Interviewer: The starting design is a 92-residue minibinder against a DUF4625 domain-containing protein from Chitinophagaceae.

Target sequence: MKKLLALFLVAGVLAACSKDSFKTVPQVKIESISPEEAFNGSIIEMLATVTDQEGDLQDSVIVVRKRFNAGTELSVDSTRLSLKGLGVPNKQKIELRVTVSYGRLYPEYAIFQDLERNFDREFSIGLVVLDNAGNRSEYVESEKILLRKFQ

Starting design: ELDITYYVENDTLVFDFEVDFTKPDGTTVPVSVSVLVWVEEDGSLAANANFRVPAGAISYDEIPDLDPDEAFDEVEDEIGDIIDAWVAEQLQ

Predicted complex (target, then binder):
Amino acid sequence: MKKLLALFLVAGVLAACSKDSFKTVPQVKIESISPEEAFNGSIIEMLATVTDQEGDLQDSVIVVRKRFNAGTELSVDSTRLSLKGLGVPNKQKIELRVTVSYGRLYPEYAIFQDLERNFDREFSIGLVVLDNAGNRSEYVESEKILLRKFQ
Amino acid sequence: ELDITYYVENDTLVFDFEVDFTKPDGTTVPVSVSVLVWVEEDGSLAANANFRVPAGAISYDEIPDLDPDEAFDEVEDEIGDIIDAWVAEQLQ
């Protein structure tokens, strides 16, 4: 039996003294991405912080995956995940945990990254967040990790 | 009219096809779409979509305009019977 719950939302309340607080569009900061090397079956986890002046419930997250060859961008994949109905707190600061399954060994994940067959591949995850008013954050992107080839 | 390839992988039904995305300036970009369909543990049907574009074909400001609901609407009549048959097999 499969469950599609690739996006775990960890609600954190931080009393923020922020230089960028009170902006009307969502602001996104990537905190980390792991592991540094992924093999078939690895679950790639990216942690991000989203801030919003109004504390409005966020509408959705667009998870952007990029592949690189020697630093040159090859392709861009995007998947939209709804934040509605996930119990997202109505707060000015939210922590997101985004998971991507490398390969399809674990079908319960919503976002898959296809196996690299010929070469090890540099890979990054980025985000665009949409709030309930239709505002879009700037695009932000993680450090690169390595997808190990699987033949 | 659409050329749709489908298969099952790890209990997930996958439909692969290509659509043209029209940018605000009127130009079109081919977008590769994968629609994934599966049955949740509680028996409900779930779906999602992935969009792949070539590097440089679309800016990240335009990525939010790739709408999974529009992609589902475009293929719904063509894939609905396949989904229904596959679901019936899962309930056996």

How does it sit?

Designer: All structures and binding outcomes here are computed predictions, with no experimental measurement behind them. The binder's fourth strand pairs with a target strand, F51 and V53 making backbone hydrogen bonds to target S78 and V76. Alongside, binder N50 hydrogen-bonds to target R65, D77 and T79, and R52 forms a salt bridge with target D77. The binder's first helix covers target I62, V64, R136 and Y139, while its E9 and N10 hold target R104.

Interviewer: What do W38Q, E41D and P68S do to the binder?

Designer: This mutant underperforms badly in silico. P68, in the second helix, rests against target R80 in the parent, whereas W38 and E41 have no lasting target contact. The mutant cannot be placed reliably, so the cause is unclear.

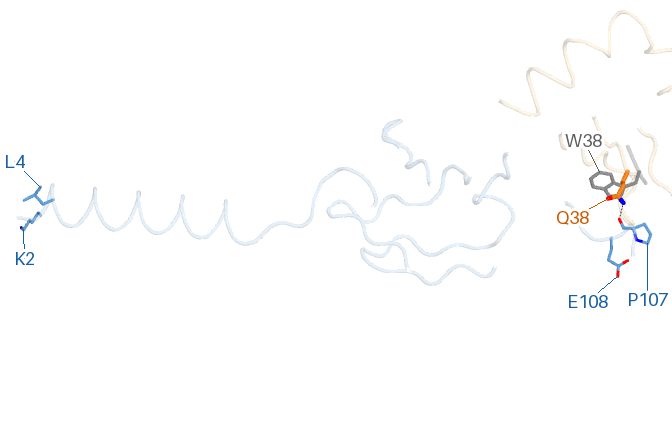
Binder W38Q is shown with the old side chain gray, the new one orange, and target K2, L4, P107 and E108 blue. These views use one predicted model apiece and draw its polar contacts as dashes; the text follows the consensus of the predictions, so the two can differ.

Interviewer: And N50F with D61Q?

Designer: The modelled interaction gets much weaker. Phenylalanine lies against target T79, but its ring cannot replace asparagine's hydrogen bonds, and the binder shifts. Q61 keeps the backbone bond to target R136 and adds a bond to target S137, so the lost polar network is the likelier cause.

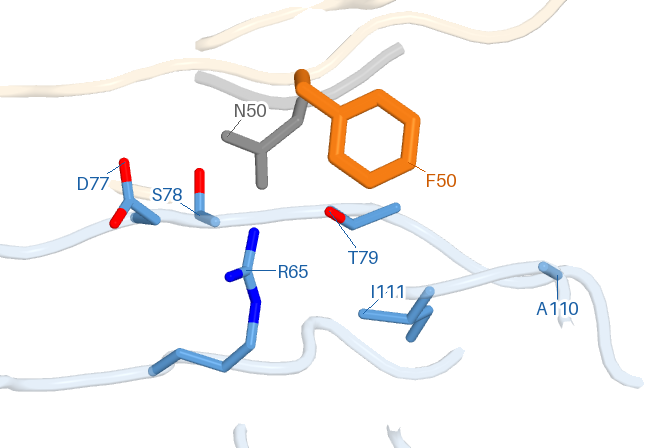
Binder N50F is shown with target R65, D77, S78 and T79.

Interviewer: What about E9F and F51H?

Designer: They are predicted to be very damaging. F9 still touches target R104, but has no charge for the salt bridge. H51 meets target T79 instead of pairing with target S78, and the binder moves. Either loss could matter.

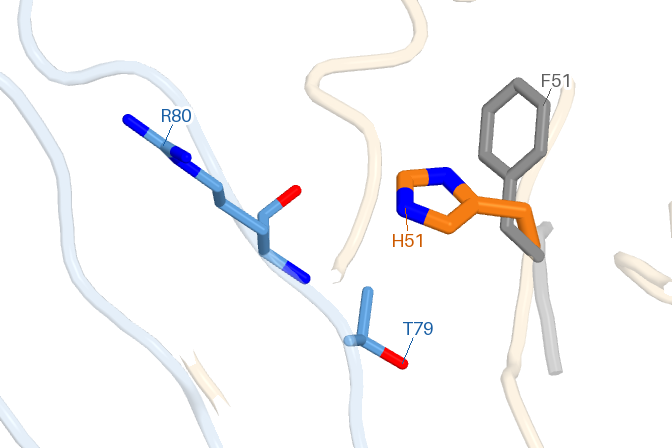
Binder F51H appears by target T79 and R80, with the old binder overlaid on the new pose.

Interviewer: How do L36V, I63S and P64D fare?

Designer: They are expected to reduce affinity sharply. In the parent, L36 touches target F112, I63 covers target V64, and P64 meets target I62 and R136. No dependable arrangement emerges for the mutant; plausibly, serine and aspartate suit the nonpolar patch under the helix poorly.

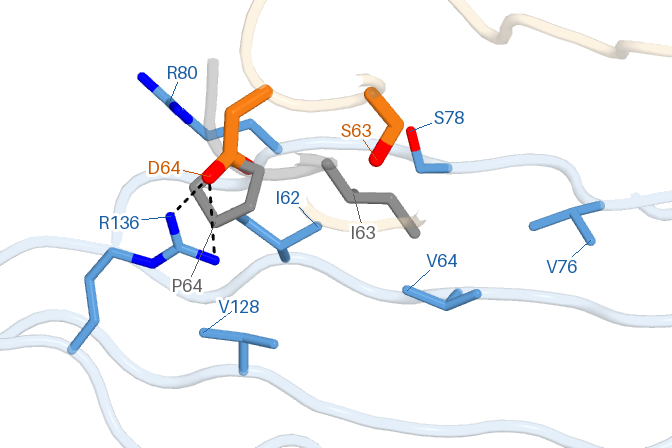
Binder P64D and I63S are shown with target I62, V64, R80 and R136.

Interviewer: And V14Y, F51L and P68E?

Designer: The mutant falls far below the parent in silico. L51 keeps the pairing with target S78, E68 still leans on target R80, and Y14 reaches target F112 where valine only grazes target R104. These contacts don't explain the drop.

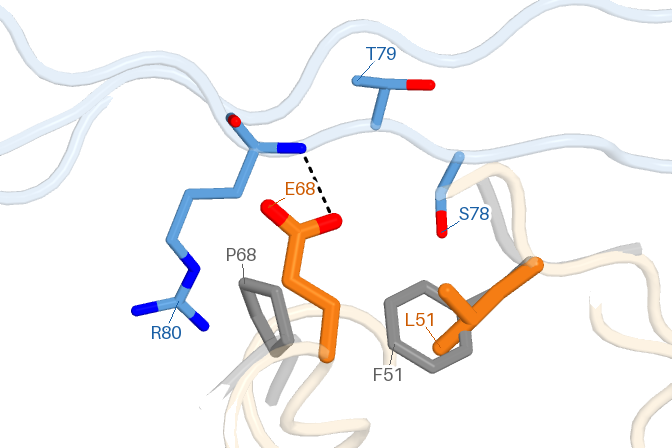
Binder F51L and P68E are shown with target S78, T79 and R80.

Interviewer: What happens with A49Q, Y60D and Q90M?

Designer: This mutant outperforms in silico and becomes the parent. In the first helix, D60 keeps tyrosine's contact with target Y139 and adds a salt bridge to target K66. On the pairing strand, Q49 hydrogen-bonds to target T79 and R80, which alanine hardly reaches. M90 makes no stable contact. Both polar gains may help, though neither is isolated.

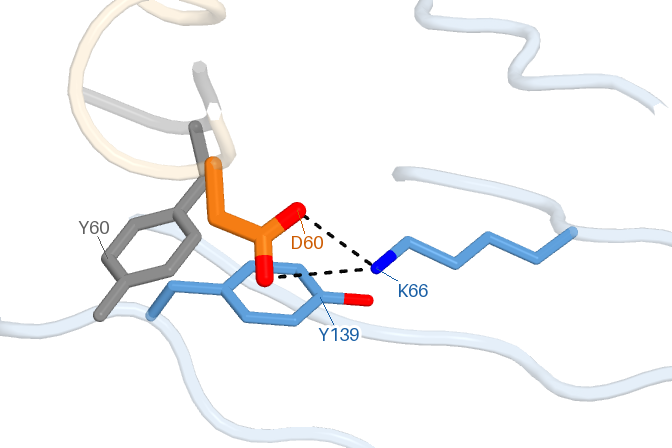
Binder Y60D is shown with target K66 and Y139.

Interviewer: From there, what about Q49Y, N50V and P68A?

Designer: The predicted damage is severe, and the binder has no reliable placement. The substitutions remove the amides bonding to target R65, D77, T79 and R80, and the proline beside target R80. Losing N50 is again a reasonable suspect.

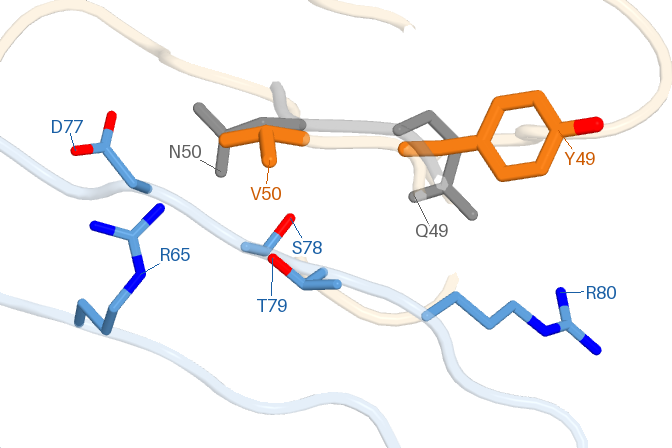
Binder N50V and Q49Y are shown with target R65, D77, T79 and R80.

Interviewer: And V53Y with D60E?

Designer: The modelled interaction gets stronger, and both carry forward into the parent. Y53 retains the backbone bond to target V76 and now lies against that residue too. E60 keeps target K66 and Y139, despite nearing the like-charged target E141. Elsewhere, binder R52 gains a salt bridge to target D114. The larger ring, the longer acid or both may be responsible.

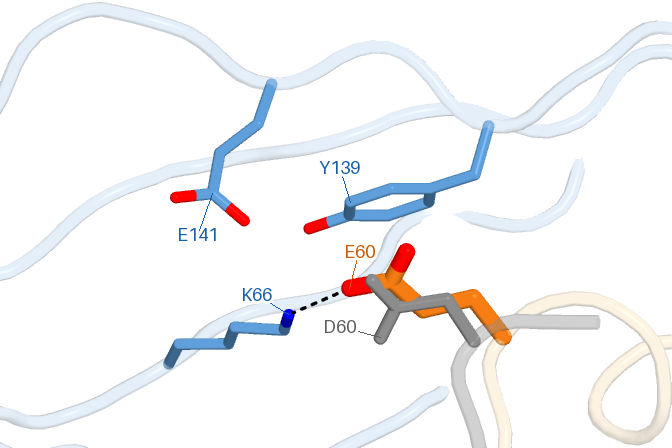
Binder D60E is shown with target K66, Y139 and E141.

Interviewer: What do I4V and Q49A do?

Designer: They are expected to reduce affinity greatly. Local contacts offer little explanation: position 4 stays off the interface, Q49 only brushes the target in this parent, and A49 even gains a backbone bond to target T79. The effect may be indirect, as the binder loses contacts with target D114 and I62.

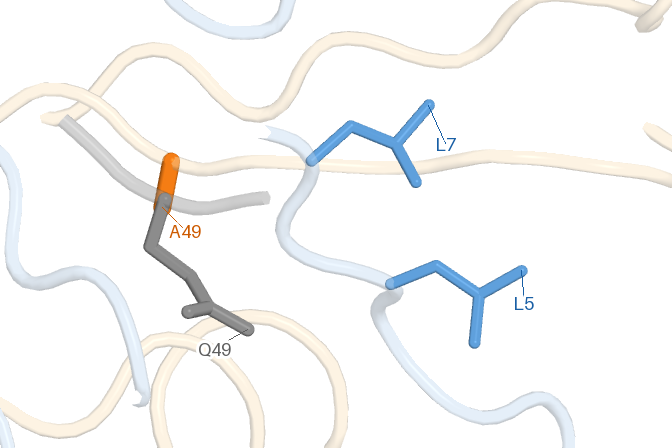
Binder Q49A is shown with target L5 and L7.

Interviewer: How about A47L and F51P?

Designer: That pair underperforms heavily in silico, leaving no trustworthy arrangement. In the parent, A47 touches target L5 and F51 pairs with target S78. Proline lacks a backbone amide hydrogen and fits strands poorly, so it probably disrupts the pairing, though the bulkier leucine may contribute.

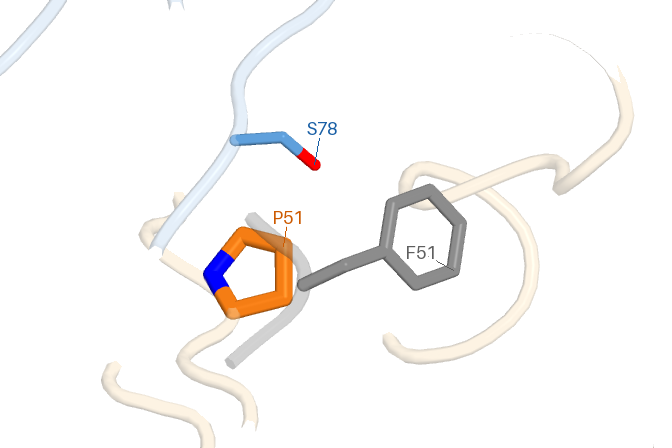
Binder F51P is shown with target S78.

Interviewer: And A46Y with A55F?

Designer: Predicted binding is much weaker. Position 46 has no lasting contact either way. In the loop, A55 nestles against target E73 and L74 and bonds to the latter's backbone; F55 keeps only target E73. The ring may be too large for that close approach.

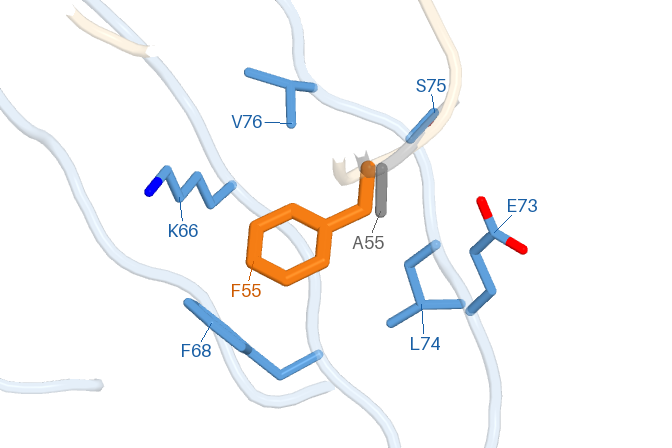
Binder A55F is shown with target E73, L74 and S75.

Interviewer: What about L45N and Y53F?

Designer: The mutant underperforms in silico. F53 keeps the backbone bond to target V76 but loses tyrosine's packing there, and the binder shifts, breaking its N50 bond to target T79. Position 45 stays out of contact, which hints that the hydroxyl matters without proving it.

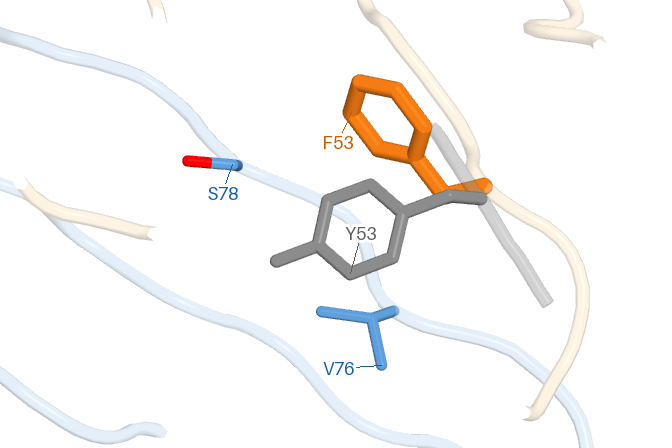
Binder Y53F is shown with target V76 and S78.

Interviewer: And V35L, Q49A and E60D?

Designer: The modelled interaction weakens. Little changes locally: position 35 stays off the target, 49 still only skims it, and D60 has glutamate's partners. The binder moves, however, losing the bridge to target D114 and the backbone bond to target L74, which may account for the decline.

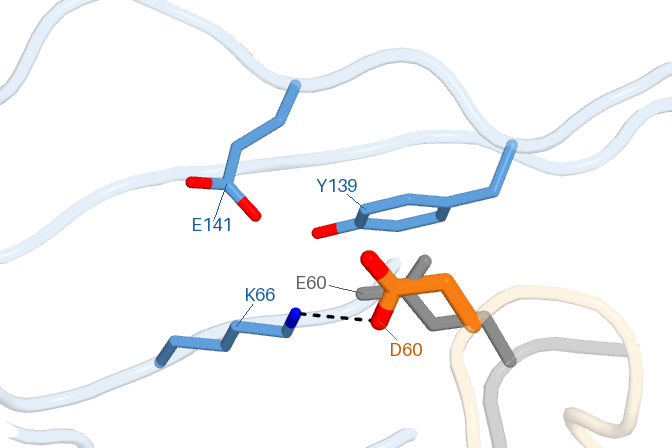
Binder E60D is shown with target K66, Y139 and E141.

Interviewer: How do Y53H and E60Y fare?

Designer: They are predicted to be highly damaging. H53 preserves the contacts with target V76. Y60 hydrogen-bonds to target K66 and E73 but gives up the salt bridge, and the shifted binder's A55 leaves target L74. Neutral hydrogen bonds may be a poor substitute for charge here.

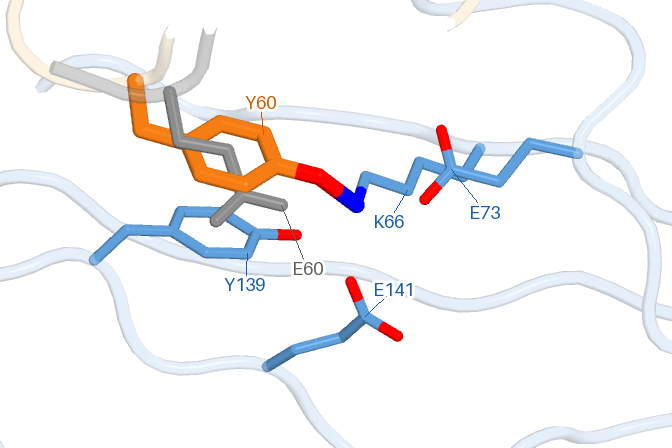
Binder E60Y is shown with target K66, E73, Y139 and E141.

Interviewer: What about Y53L, E60V and F72K?

Designer: Expected affinity drops steeply. L53 still holds target V76, and K72 gives up only a glancing touch on target K2. V60 stays against target Y139 but cannot pair with the charge of target K66, which again suggests that the acid matters.

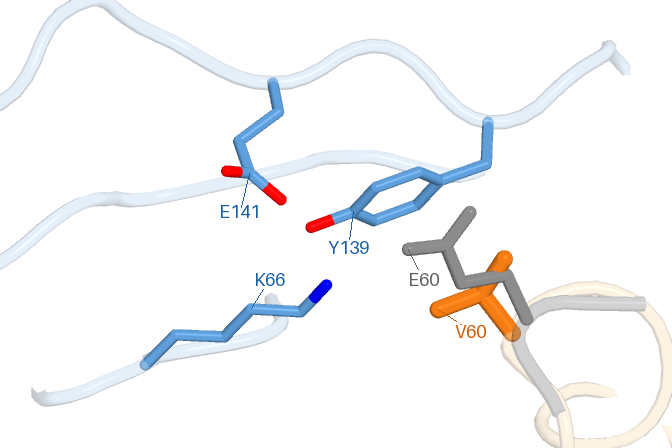
Binder E60V is shown with target K66, Y139 and E141.

Interviewer: And N10Y, A46W and Y53F?

Designer: In silico, this underperforms by a wide margin. Y10 trades asparagine's hydrogen bond to the target R104 backbone for packing against target R104 and L105. F53 again loses packing with target V76, and W46 finds no steady partner. The blame could be shared.

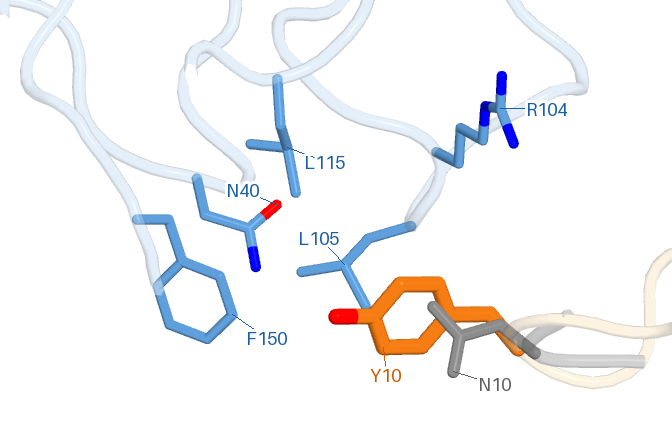
Binder N10Y appears by target R104 and L105, with the old binder overlaid on the new pose.

Interviewer: What happens with F51I and F72Y?

Designer: They are expected to reduce affinity. I51 keeps the pairing with target S78, and Y72 meets target M1 where phenylalanine grazes target K2. Binder P64, though, loses target I62, R80 and R136, which may outweigh new contacts made by its neighbours.

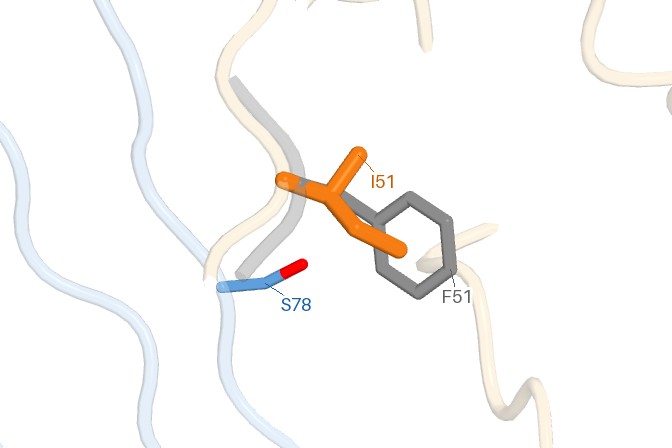
Binder F51I is shown with target S78.

Interviewer: And F51Y, P54K and G80S?

Designer: The combination is predicted to be damaging. Y51 still pairs with target S78, and positions 54 and 80 have only marginal contacts to lose. Binder P64 and L66 both lose backbone bonds to target R80, a possible indirect cause.

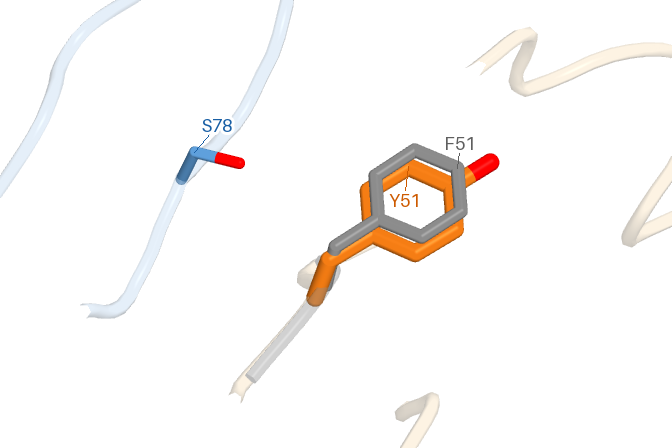
Binder F51Y is shown with target S78.

Interviewer: Which design comes out best overall?

Designer: The one carrying A49Q, V53Y, Y60E and Q90M. It far outperforms the start in silico, with a confidently predicted interface.

Its sequence is: ELDITYYVENDTLVFDFEVDFTKPDGTTVPVSVSVLVWVEEDGSLAANQNFRYPAGAISEDEIPDLDPDEAFDEVEDEIGDIIDAWVAEMLQ

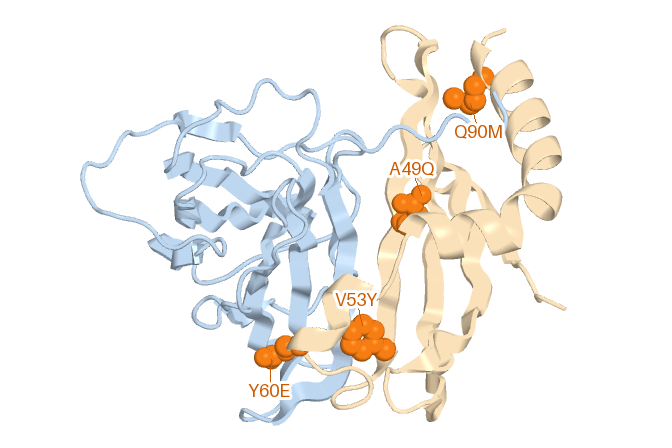
The whole final complex shows the target in pale blue and the binder in pale orange, with side chains that differ from the start as orange spheres.

Interviewer: So what does this target want from a binder?

Designer: The predictions favor a strand and adjoining loop paired with the backbone of target L74, V76 and S78. Along it, they favor asparagine at binder position 50 for hydrogen bonds, arginine at 52 for target D77 and D114, tyrosine at 53 over target V76, and a small residue at 55. Binder Q49 and F51 look worth keeping, though contacts don't show why those side chains matter.

In the first helix, they favor an acid at 60 facing target K66, glutamate in the best design, and nonpolar I63 and P64 over target I62 and V64. Binder D65 pairs with target R136, P68 rests on target R80, and E9 and N10 supply charge and a hydrogen bond at target R104.

They disfavor proline at 51, bulk at 55, polar replacements at 63 and 64, and hydrophobic or aromatic residues at 9, 10, 50 and 60. Every mutant combines substitutions, so each preference remains an inference.